# A nanobody against a DUF3558 domain-containing protein

The target is a DUF3558 domain-containing protein from Pseudonocardiaceae: MDGRLRRTAPLAALVAGVFLLSACGGGDAASEETSKRLPEGNDACELLEQGAAATALGVSDVEVTPSGFQCDFRAVDGFAGANVIRGQAMDAMATGEEVDLEGTPGTRLEGAGESSCGVGVTLDPDDEAQQFAVIANSDTSDDAKDPCTLSDDVAQAVLNGLPE

The starting nanobody, numbered sequentially like the target: QVQLVESGGGSVQAGGSLRLSCAASGVLFGINTVGWFRQAPGKQREFVAAIKASTGKTYYADSVKGRFTITRDNAKNTMYLQMDSLKPEDTAVYYCNANVEGSYGFFYDYWGQGTQVTVSS

Predicted complex (target, then binder):
């Protein structure tokens, strides 16, 4: 009995290492893709093409409304949409929940609304300009996609369009 | 502060009609949709009908299509739900809703207090 407990004590350090690896998004592929960067400038509409936004939202077409560091992609038919935000710290809305974007770590964002959800992505913690967020809302029907799924899909579309 | 006030609820026999009204007081900016939801006892609130502010287009839950009609009177700042061919399954508290864009594209809901609709067999 006692020798089994002592043999498990060295594994506690390995478990701590496993926790750190799991906290990093649970995939080695994420560390291989962490060199992605946003293009220079402050225009959020440069981060996502209209067609990619429509695909990520699961809608046939979107209207794109530029507003500097924000860019709104809104379904032409229906209520769903997403706002892409660049270069802004979103800590006040962060829940502490981690999101896995195919190996890129993100942070869950929540506001006061029930039909909205978001994700924040930090590409370089030492450069405030190297971060973006997506805030999405769903349609209100019973068959509507979950707004957190929408925000994560749009964030993934942004990541997929970035050069390494 | 904005207040949404419903009226026109009541009791009706199956096959009957009711018209709900929603009057808004105050000013809302950034309106995405205005519409109606309902909640039956022990169930989650469910979508009924809405008007998209940007296009004026109307949307309906499948369970009410062809029976319910949503309209808006801009001059009176009032929205209506005409409910025809009512069924016992339509029995619920009906809520007026405005969905409004806030900072960073988070959307917020304003709710009325609700009006009871009861449809008897």
């Amino acid at each position: 009995m006692d020798g089994r407990l002592r043999r498990t004590a060295p594994l506690a350090a390995l478990v701590a290492g496993v926790f750190l690896l799991s906290a990093c998004g649970g995939g080695d592929a994420a560390s291989e893709e962490t060199s992605k960067r946003l293009p220079e400038g402050n225009d959020a509409c440069e981060l996502l093409e209209q067609g990619a936004a429509a695909t990520a939202l699961g809608v046939s077409d979107v209207e794109v409304t530029p507003s500097g560091f924000q860019c709104d992609f809104r379904a032409v038919d229906g209520f769903a949409g997403a706002n892409v935000i660049r270069g802004q710290a979103m800590d006040a809305m962060a829940t502490g929940e981690e999101v896995d974007l195919e190996g890129t770590p993100g942070t869950r964002l929540e506001g006061a609304g029930e039909s909205s959800c978001g994700v924040g992505v930090t590409l370089d913690p030492d450069d405030e300009a190297q971060q973006f967020a997506v805030i999405a809302n769903s349609d209100t029907s019973d068959d509507a996609k979950d707004p957190c799924t929408l925000s994560d899909d749009v964030a993934q579309a942004v990541l997929n369009g970035l050069p390494e | 502060q904005v207040q949404l006030v419903e009226s026109g609820g009541g009791s009706v026999q199956a096959g009957g009609s009711l018209r709900l009204s929603c009057a808004a007081s105050g000013v809302l900016f950034g309106i995405n949709t205005v519409g109606w939801f309902r909640q039956a006892p022990g169930k989650q609130r469910e979508f009924v009908a809405a008007i998209k502010a940007s296009t004026g287009k109307t949307y309906y839950a499948d369970s009410v299509k062809g029976r319910f009609t949503i309209t808006r009177d801009n001059a009176k700042n009032t929205m209506y739900l005409q409910m025809d061919s009512l069924k016992p399954e339509d029995t619920a508290v009906y809520y007026c809703n405005a969905n409004v864009e806030g900072s960073y594209g988070f959307f917020y809901d304003y709710w009325g207090q609700g009006t009871q609709v009861t449809v008897s067999s």

All structures and binding effects here come from computation, not measurement.

## CDR1 and the aromatic residues of CDR3

Q: How does binding change with three nanobody substitutions: N to F at position 32, N to R at 99 and F to M at 107?

A: Predicted binding erodes sharply against the template, our best design so far, which for now is the starting sequence. There, N32 grazes target F79 and N137, and N99 grazes target S115. F107 rests on target R74 and N137 and makes a backbone hydrogen bond to S116. The mutant has no reliable modelled placement, so the cause is unclear.

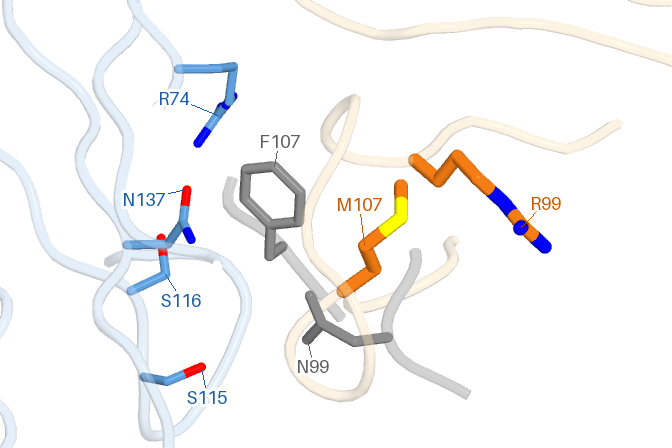
Substitutions at 107 and 99 beside target R74, S115, S116 and N137, with old side chains gray, new ones orange and target residues blue. Only one of the repeated predictions is pictured each time, with dashes for its possible hydrogen bonds; the description keeps to bonds found in a majority of the models.

Q: What's the verdict on N to F at position 32 with F to W at 106?

A: Unfavorable: much weaker predicted binding. The template's F106 nestles among target M93, E110, G111, S116 and I135. Both substitutions add bulk, but the mutant docks too uncertainly to show whether either causes crowding.

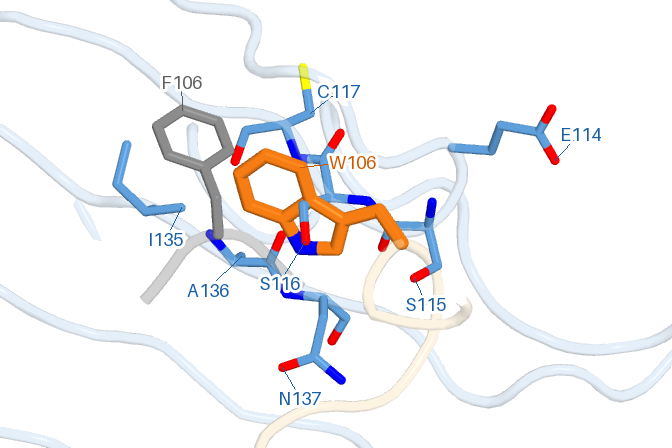
F to W at 106, overlaid on the template's pose, near target S116, C117 and I135.

Q: Judge N to F at position 32 with S to A at 103: does binding drop?

A: Yes, it drops steeply in the prediction, with no dependable docking. The template's S103 has no lasting target contact to lose. Suspicion falls on F32, shared by every mutant so far: a large ring may not fit where a small amide sat. It is never tested alone, however.

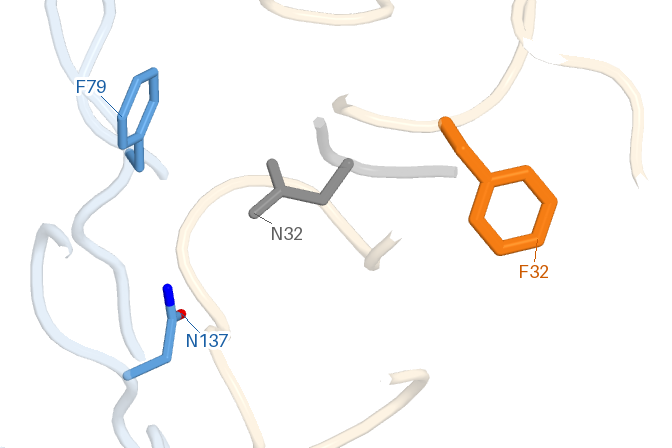
N to F at 32, overlaid on the template's pose, near target F79 and N137.

Q: What happens with Y to L at position 104, F to V at 106 and F to L at 107?

A: Computed binding falls a long way, and no clear complex emerges. The template's Y104 lies against target I85, M90 and M93, with a backbone hydrogen bond to N83. The replacements stay hydrophobic, but shrinking all three rings at once may leave too little surface against the target.

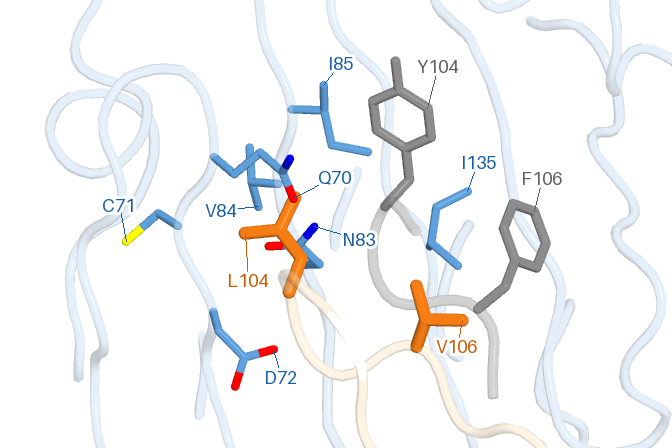
Y to L at 104 and F to V at 106, overlaid on the template's pose, near target N83, I85 and I135.

## CDR2 and its CDR3 partners

Q: What's the verdict on K to D at position 52 with Y to D at 104?

A: Unfavorable: far weaker expected binding, and an unresolved binding mode. The template's K52 hydrogen-bonds to the backbone of target A75, V76 and G78. Aspartate is shorter and cannot donate those bonds, while at 104 it would bring charge to a greasy patch. Either could explain the loss.

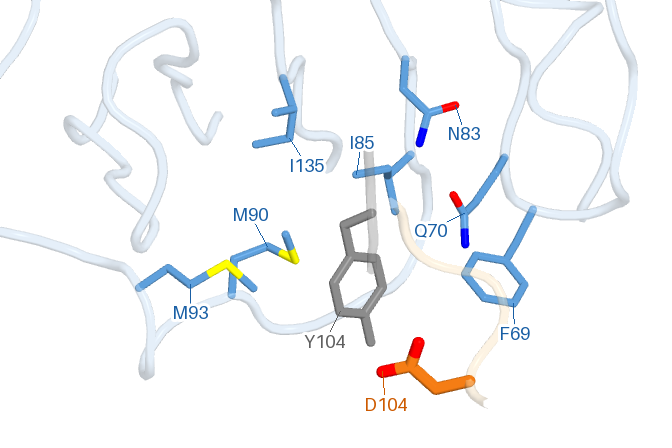
Y to D at 104, overlaid on the template's pose, near target I85, M90 and M93.

Q: Judge K to T at position 57, Y to N at 59 and F to Y at 106: does binding drop?

A: Yes, predicted binding plunges. In the template, K57 forms a salt bridge with target D77, while Y59 hydrogen-bonds to D77 and the G78 backbone and leans on G78 and F79. Losing both charge and ring plausibly loosens this grip, though the mutant's placement is too uncertain to tell.

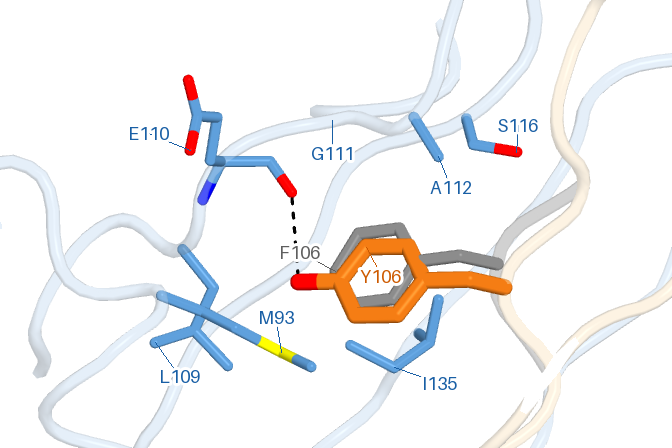
F to Y at 106 among target M93, L109, G111 and I135.

Q: How do Y to F at position 59 and E to H at 101 change binding?

A: They erode it severely in the model, leaving no convincing complex. The template's E101 sits near the like-charged target D72, so replacing it might seem helpful. But phenylalanine at 59 lacks the hydroxyl that tyrosine uses for hydrogen bonding. The two effects cannot be separated.

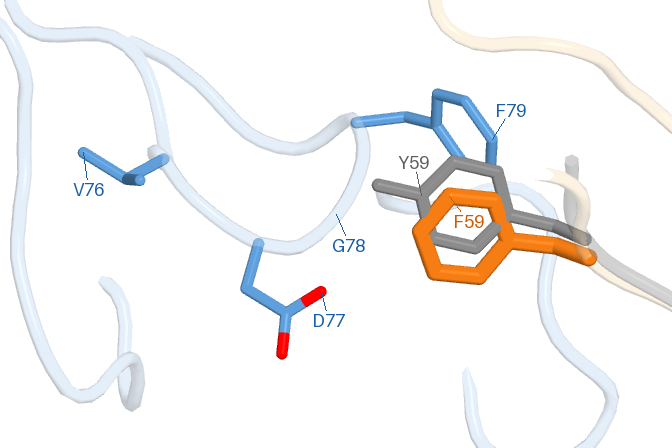
Y to F at 59 beside target D77, G78 and F79.

Q: What's the verdict on Y to D at position 59 with F to Y at 106?

A: Unfavorable: much weaker computed binding, without a settled position on the target. D59 would trade a packing ring for a negative charge beside target D77. Y106 would add a hydroxyl near the nonpolar target M93 and I135. Both are plausible liabilities.

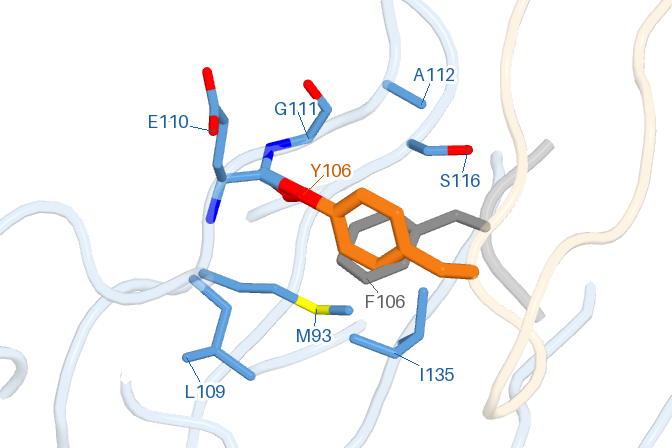
F to Y at 106 beside target M93, S116 and I135.

Q: Judge N to I at position 32, K to N at 57 and Y to F at 104: does binding drop?

A: Yes, predicted binding drops heavily, and the docking is unreliable. F104 keeps a ring, but N57 cannot form the salt bridge to target D77, and I32 again makes that position hydrophobic. No single culprit can be named, and the starting sequence remains the template.

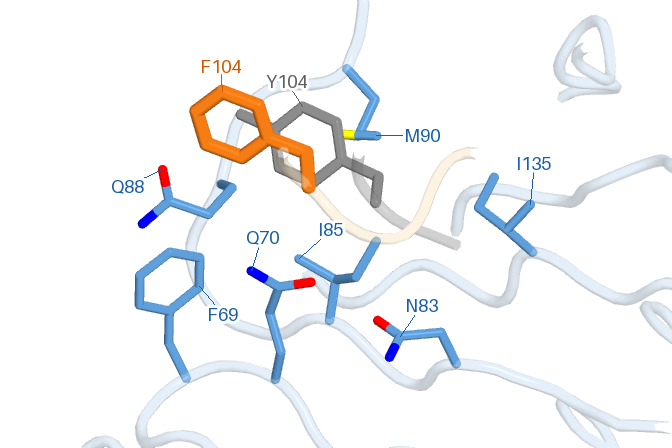
Y to F at 104 near target Q70, N83, I85 and M90.

## Around target N137 and S138

Q: What do F to M at position 106 and F to D at 107 do to binding?

A: They leave predicted binding about as is, so the template stays. M106 keeps contact with target M93, G111 and I135, gains A112 and loses E110 and S116. D107 forms a salt bridge with target R74, and its backbone bonds to N137 instead of S116.

Nanobody G105 also gains a backbone bond to target N137, but K52 stops packing on target G78 and F79, and Y104 leaves M93. New polar contacts may be offsetting lost packing.

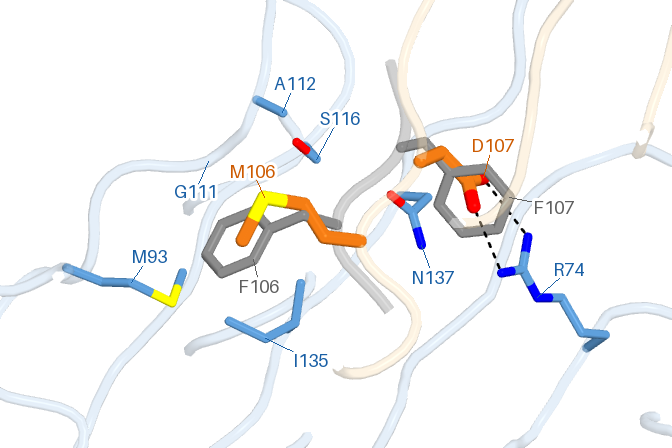
F to M at 106 and F to D at 107, with target R74, M93, I135 and N137.

Q: What's the verdict on G to N at position 30 with N to R at 99?

A: Favorable: much stronger predicted binding, and this mutant becomes the template. Where N99 only brushed target S115, the longer R99 hydrogen-bonds to the backbone of target S138. Position 30 makes no steady contact before or after.

Nanobody F47 and G105 gain backbone bonds to target D142 and N137 respectively, while K52 loses its packing on G78. Arginine's reach is the likelier explanation, although N30 could help shape CDR1. The very first mutant also carried R99, so its trouble probably lay elsewhere.

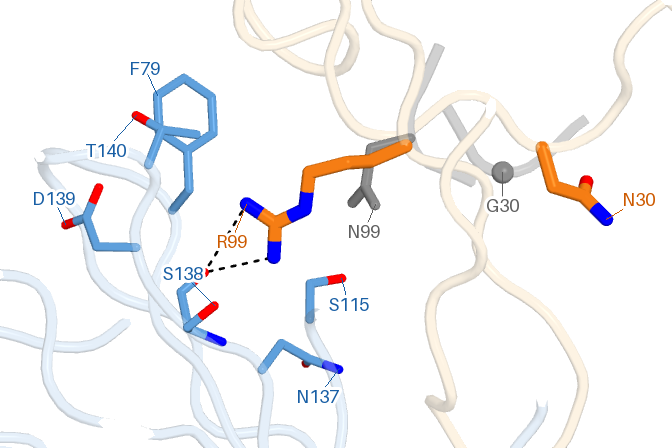
N to R at 99 and G to N at 30, with target F79, S115, N137 and S138.

## The interface tyrosines

Q: Judge Y to F at position 59 with Y to R at 108: does binding drop?

A: Yes, modelled binding drops. F59 packs against target D77, G78 and F79 but loses tyrosine's hydrogen bond to the G78 backbone. R108 only skims target A112, where Y108 made firm contact. Nanobody Y104 picks up target Q70, yet this apparently does not compensate. The missing hydroxyl is a reasonable suspect, as in the earlier F59 mutant.

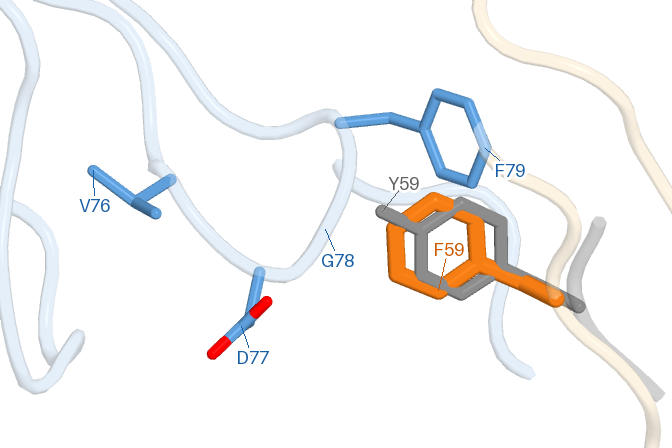
Y to F at 59 next to target V76, D77, G78 and F79.

Q: How do I to V at position 51 and Y to S at 104 change binding?

A: They erode predicted binding drastically, with no trustworthy docking. The template's I51 hardly reaches target F79, and valine is a conservative replacement. Serine at 104 removes the whole ring that covers target I85 and M90, making it the more probable cause.

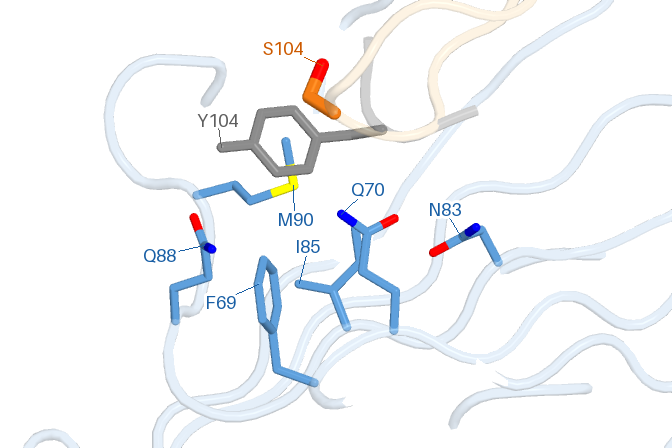
Y to S at 104 near target N83, I85 and M90.

Q: What's the verdict on Y to S at position 59, Y to H at 104 and D to G at 109?

A: Unfavorable: far weaker expected binding, and no well-defined complex. S59 gives up the ring against target G78 and F79, and H104 is smaller and more polar than tyrosine. G109 removes a like charge near target E114, but also the side chain that hydrogen-bonds to target S115. The losses may add up.

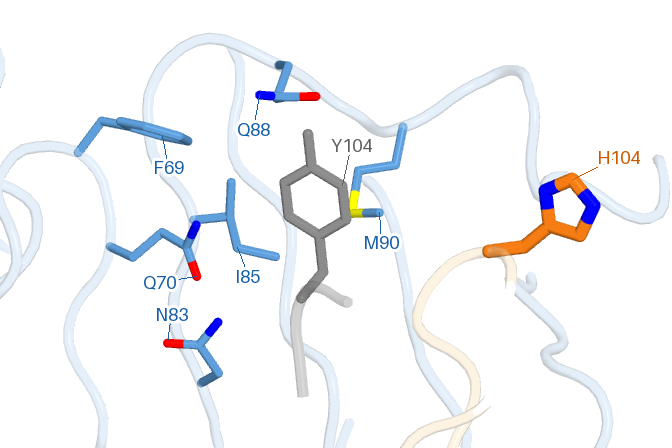
Y to H at 104, overlaid on the template's pose, near target N83, I85 and M90.

## The CDR3 tip and CDR1

Q: Judge G to T at position 105, F to W at 106 and Y to W at 108: does binding drop?

A: Yes, computed binding drops a great deal. T105 keeps the backbone bond to target N137 and adds packing and a hydrogen bond with N83. W106 holds most of phenylalanine's contacts but loses target L109, and W108 still rests on target A112.

Nanobody F47 loses its backbone bond to target D142, though like-charge pairings of nanobody E46 with D142 and E101 with D72 also disappear. These contacts do not explain so large a fall. Perhaps the loop needs glycine's flexibility at 105.

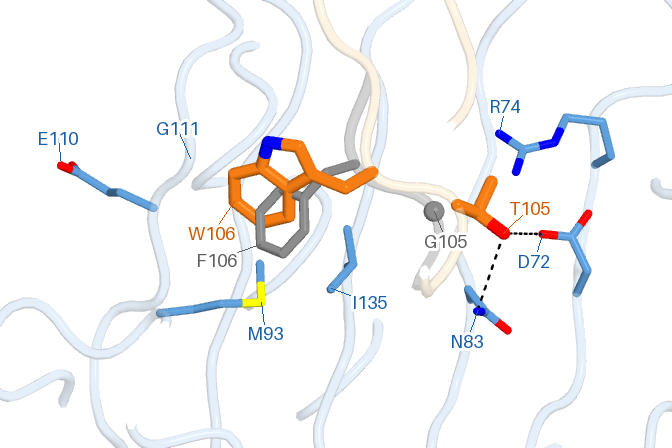
F to W at 106 and G to T at 105, with target N83, M93 and I135.

Q: What happens with T to G at position 33, F to W at 106 and Y to K at 108?

A: Predicted binding gets a boost, and this mutant is the new template. W106 retains phenylalanine's neighbors: target M93, L109, E110, G111, S116, C117 and I135. G33 only grazes target F79, which T33 packed against, and K108 has no steady hold on A112. Nanobody F47 gains contact with target S141.

The larger ring may fill its pocket better, but both earlier W106 mutants fared poorly, so any benefit depends on the accompanying substitutions.

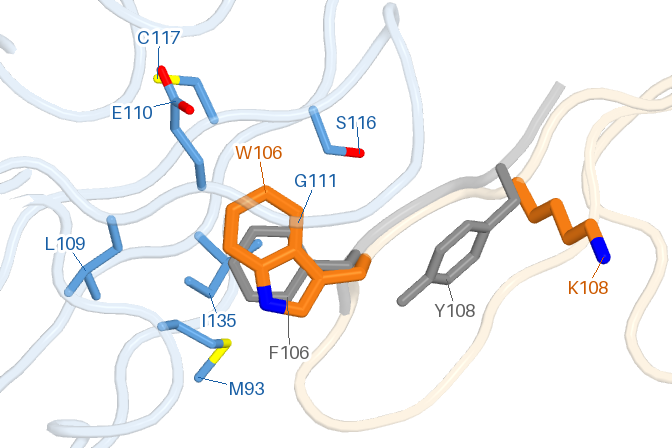
F to W at 106 and Y to K at 108, with target M93, L109, C117 and I135.

Q: What's the verdict on F to D at position 29, G to L at 102 and F to M at 107?

A: Favorable: stronger predicted binding, so all three are kept. M107 preserves the backbone bond to target S116 and the packing on N137, but lets go of R74. L102 lightly touches target A112, where glycine had no steady contact. Position 29 stays out of the interface, and nanobody Y59 loses a hydrogen bond to target D77.

The contacts offer no clear reason for the gain. The added negative charge or a change in loop shape might contribute.

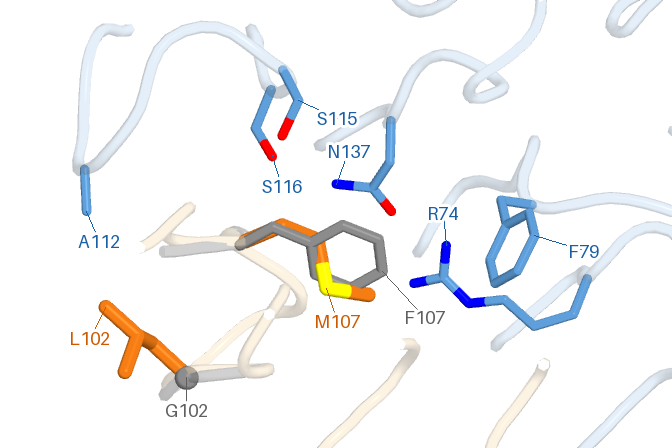
F to M at 107 and G to L at 102, with target R74, A112, S116 and N137.

## The whole interface

That last mutant is the best overall, with a confidently modelled interface and far stronger predicted binding than the start. It carries the substitutions D29, N30, G33, R99, L102, W106, M107 and K108.

Its sequence: QVQLVESGGGSVQAGGSLRLSCAASGVLDNINGVGWFRQAPGKQREFVAAIKASTGKTYYADSVKGRFTITRDNAKNTMYLQMDSLKPEDTAVYYCNARVELSYGWMKDYWGQGTQVTVSS

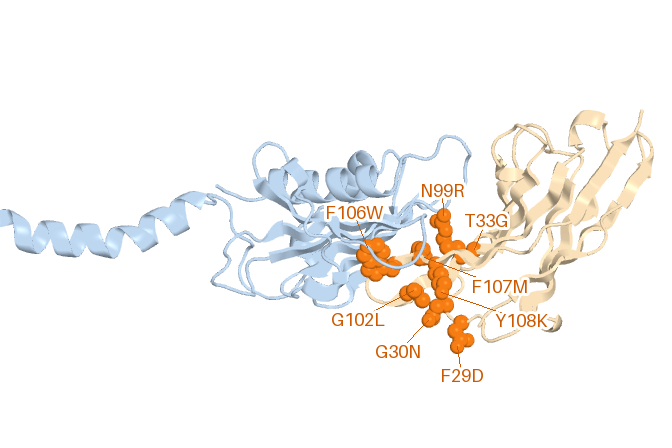
The final complex, with the target pale blue, the nanobody pale orange and side chains that differ from the start as orange spheres.

What does this target want? Every mutant combines substitutions, so individual preferences are inferences. In CDR2, the predictions favor K52 donating hydrogen bonds to the backbone of target A75, V76 and G78, K57 pairing with target D77, and Y59 offering both ring and hydroxyl around target G78 and F79. Framework F37 and F47 support this by packing on target T140.

In CDR3, they favor a long, positive R99 reaching target S138, Y104 over target I85 and M90, and glycine at 105. Position 106 suits a large hydrophobic side chain between target M93 and I135, with tryptophan in the best design. Position 107 is more permissive: phenylalanine, methionine and aspartate all appear in well-placed designs, each making a backbone bond to the target. In the final model, nanobody E101 also forms a salt bridge with target R74, and D109 hydrogen-bonds to target S115.

The predictions argue against hydrophobic bulk at 32, removing either CDR2 lysine, replacing Y59 or Y104, putting threonine at 105, and shrinking the CDR3 rings all together.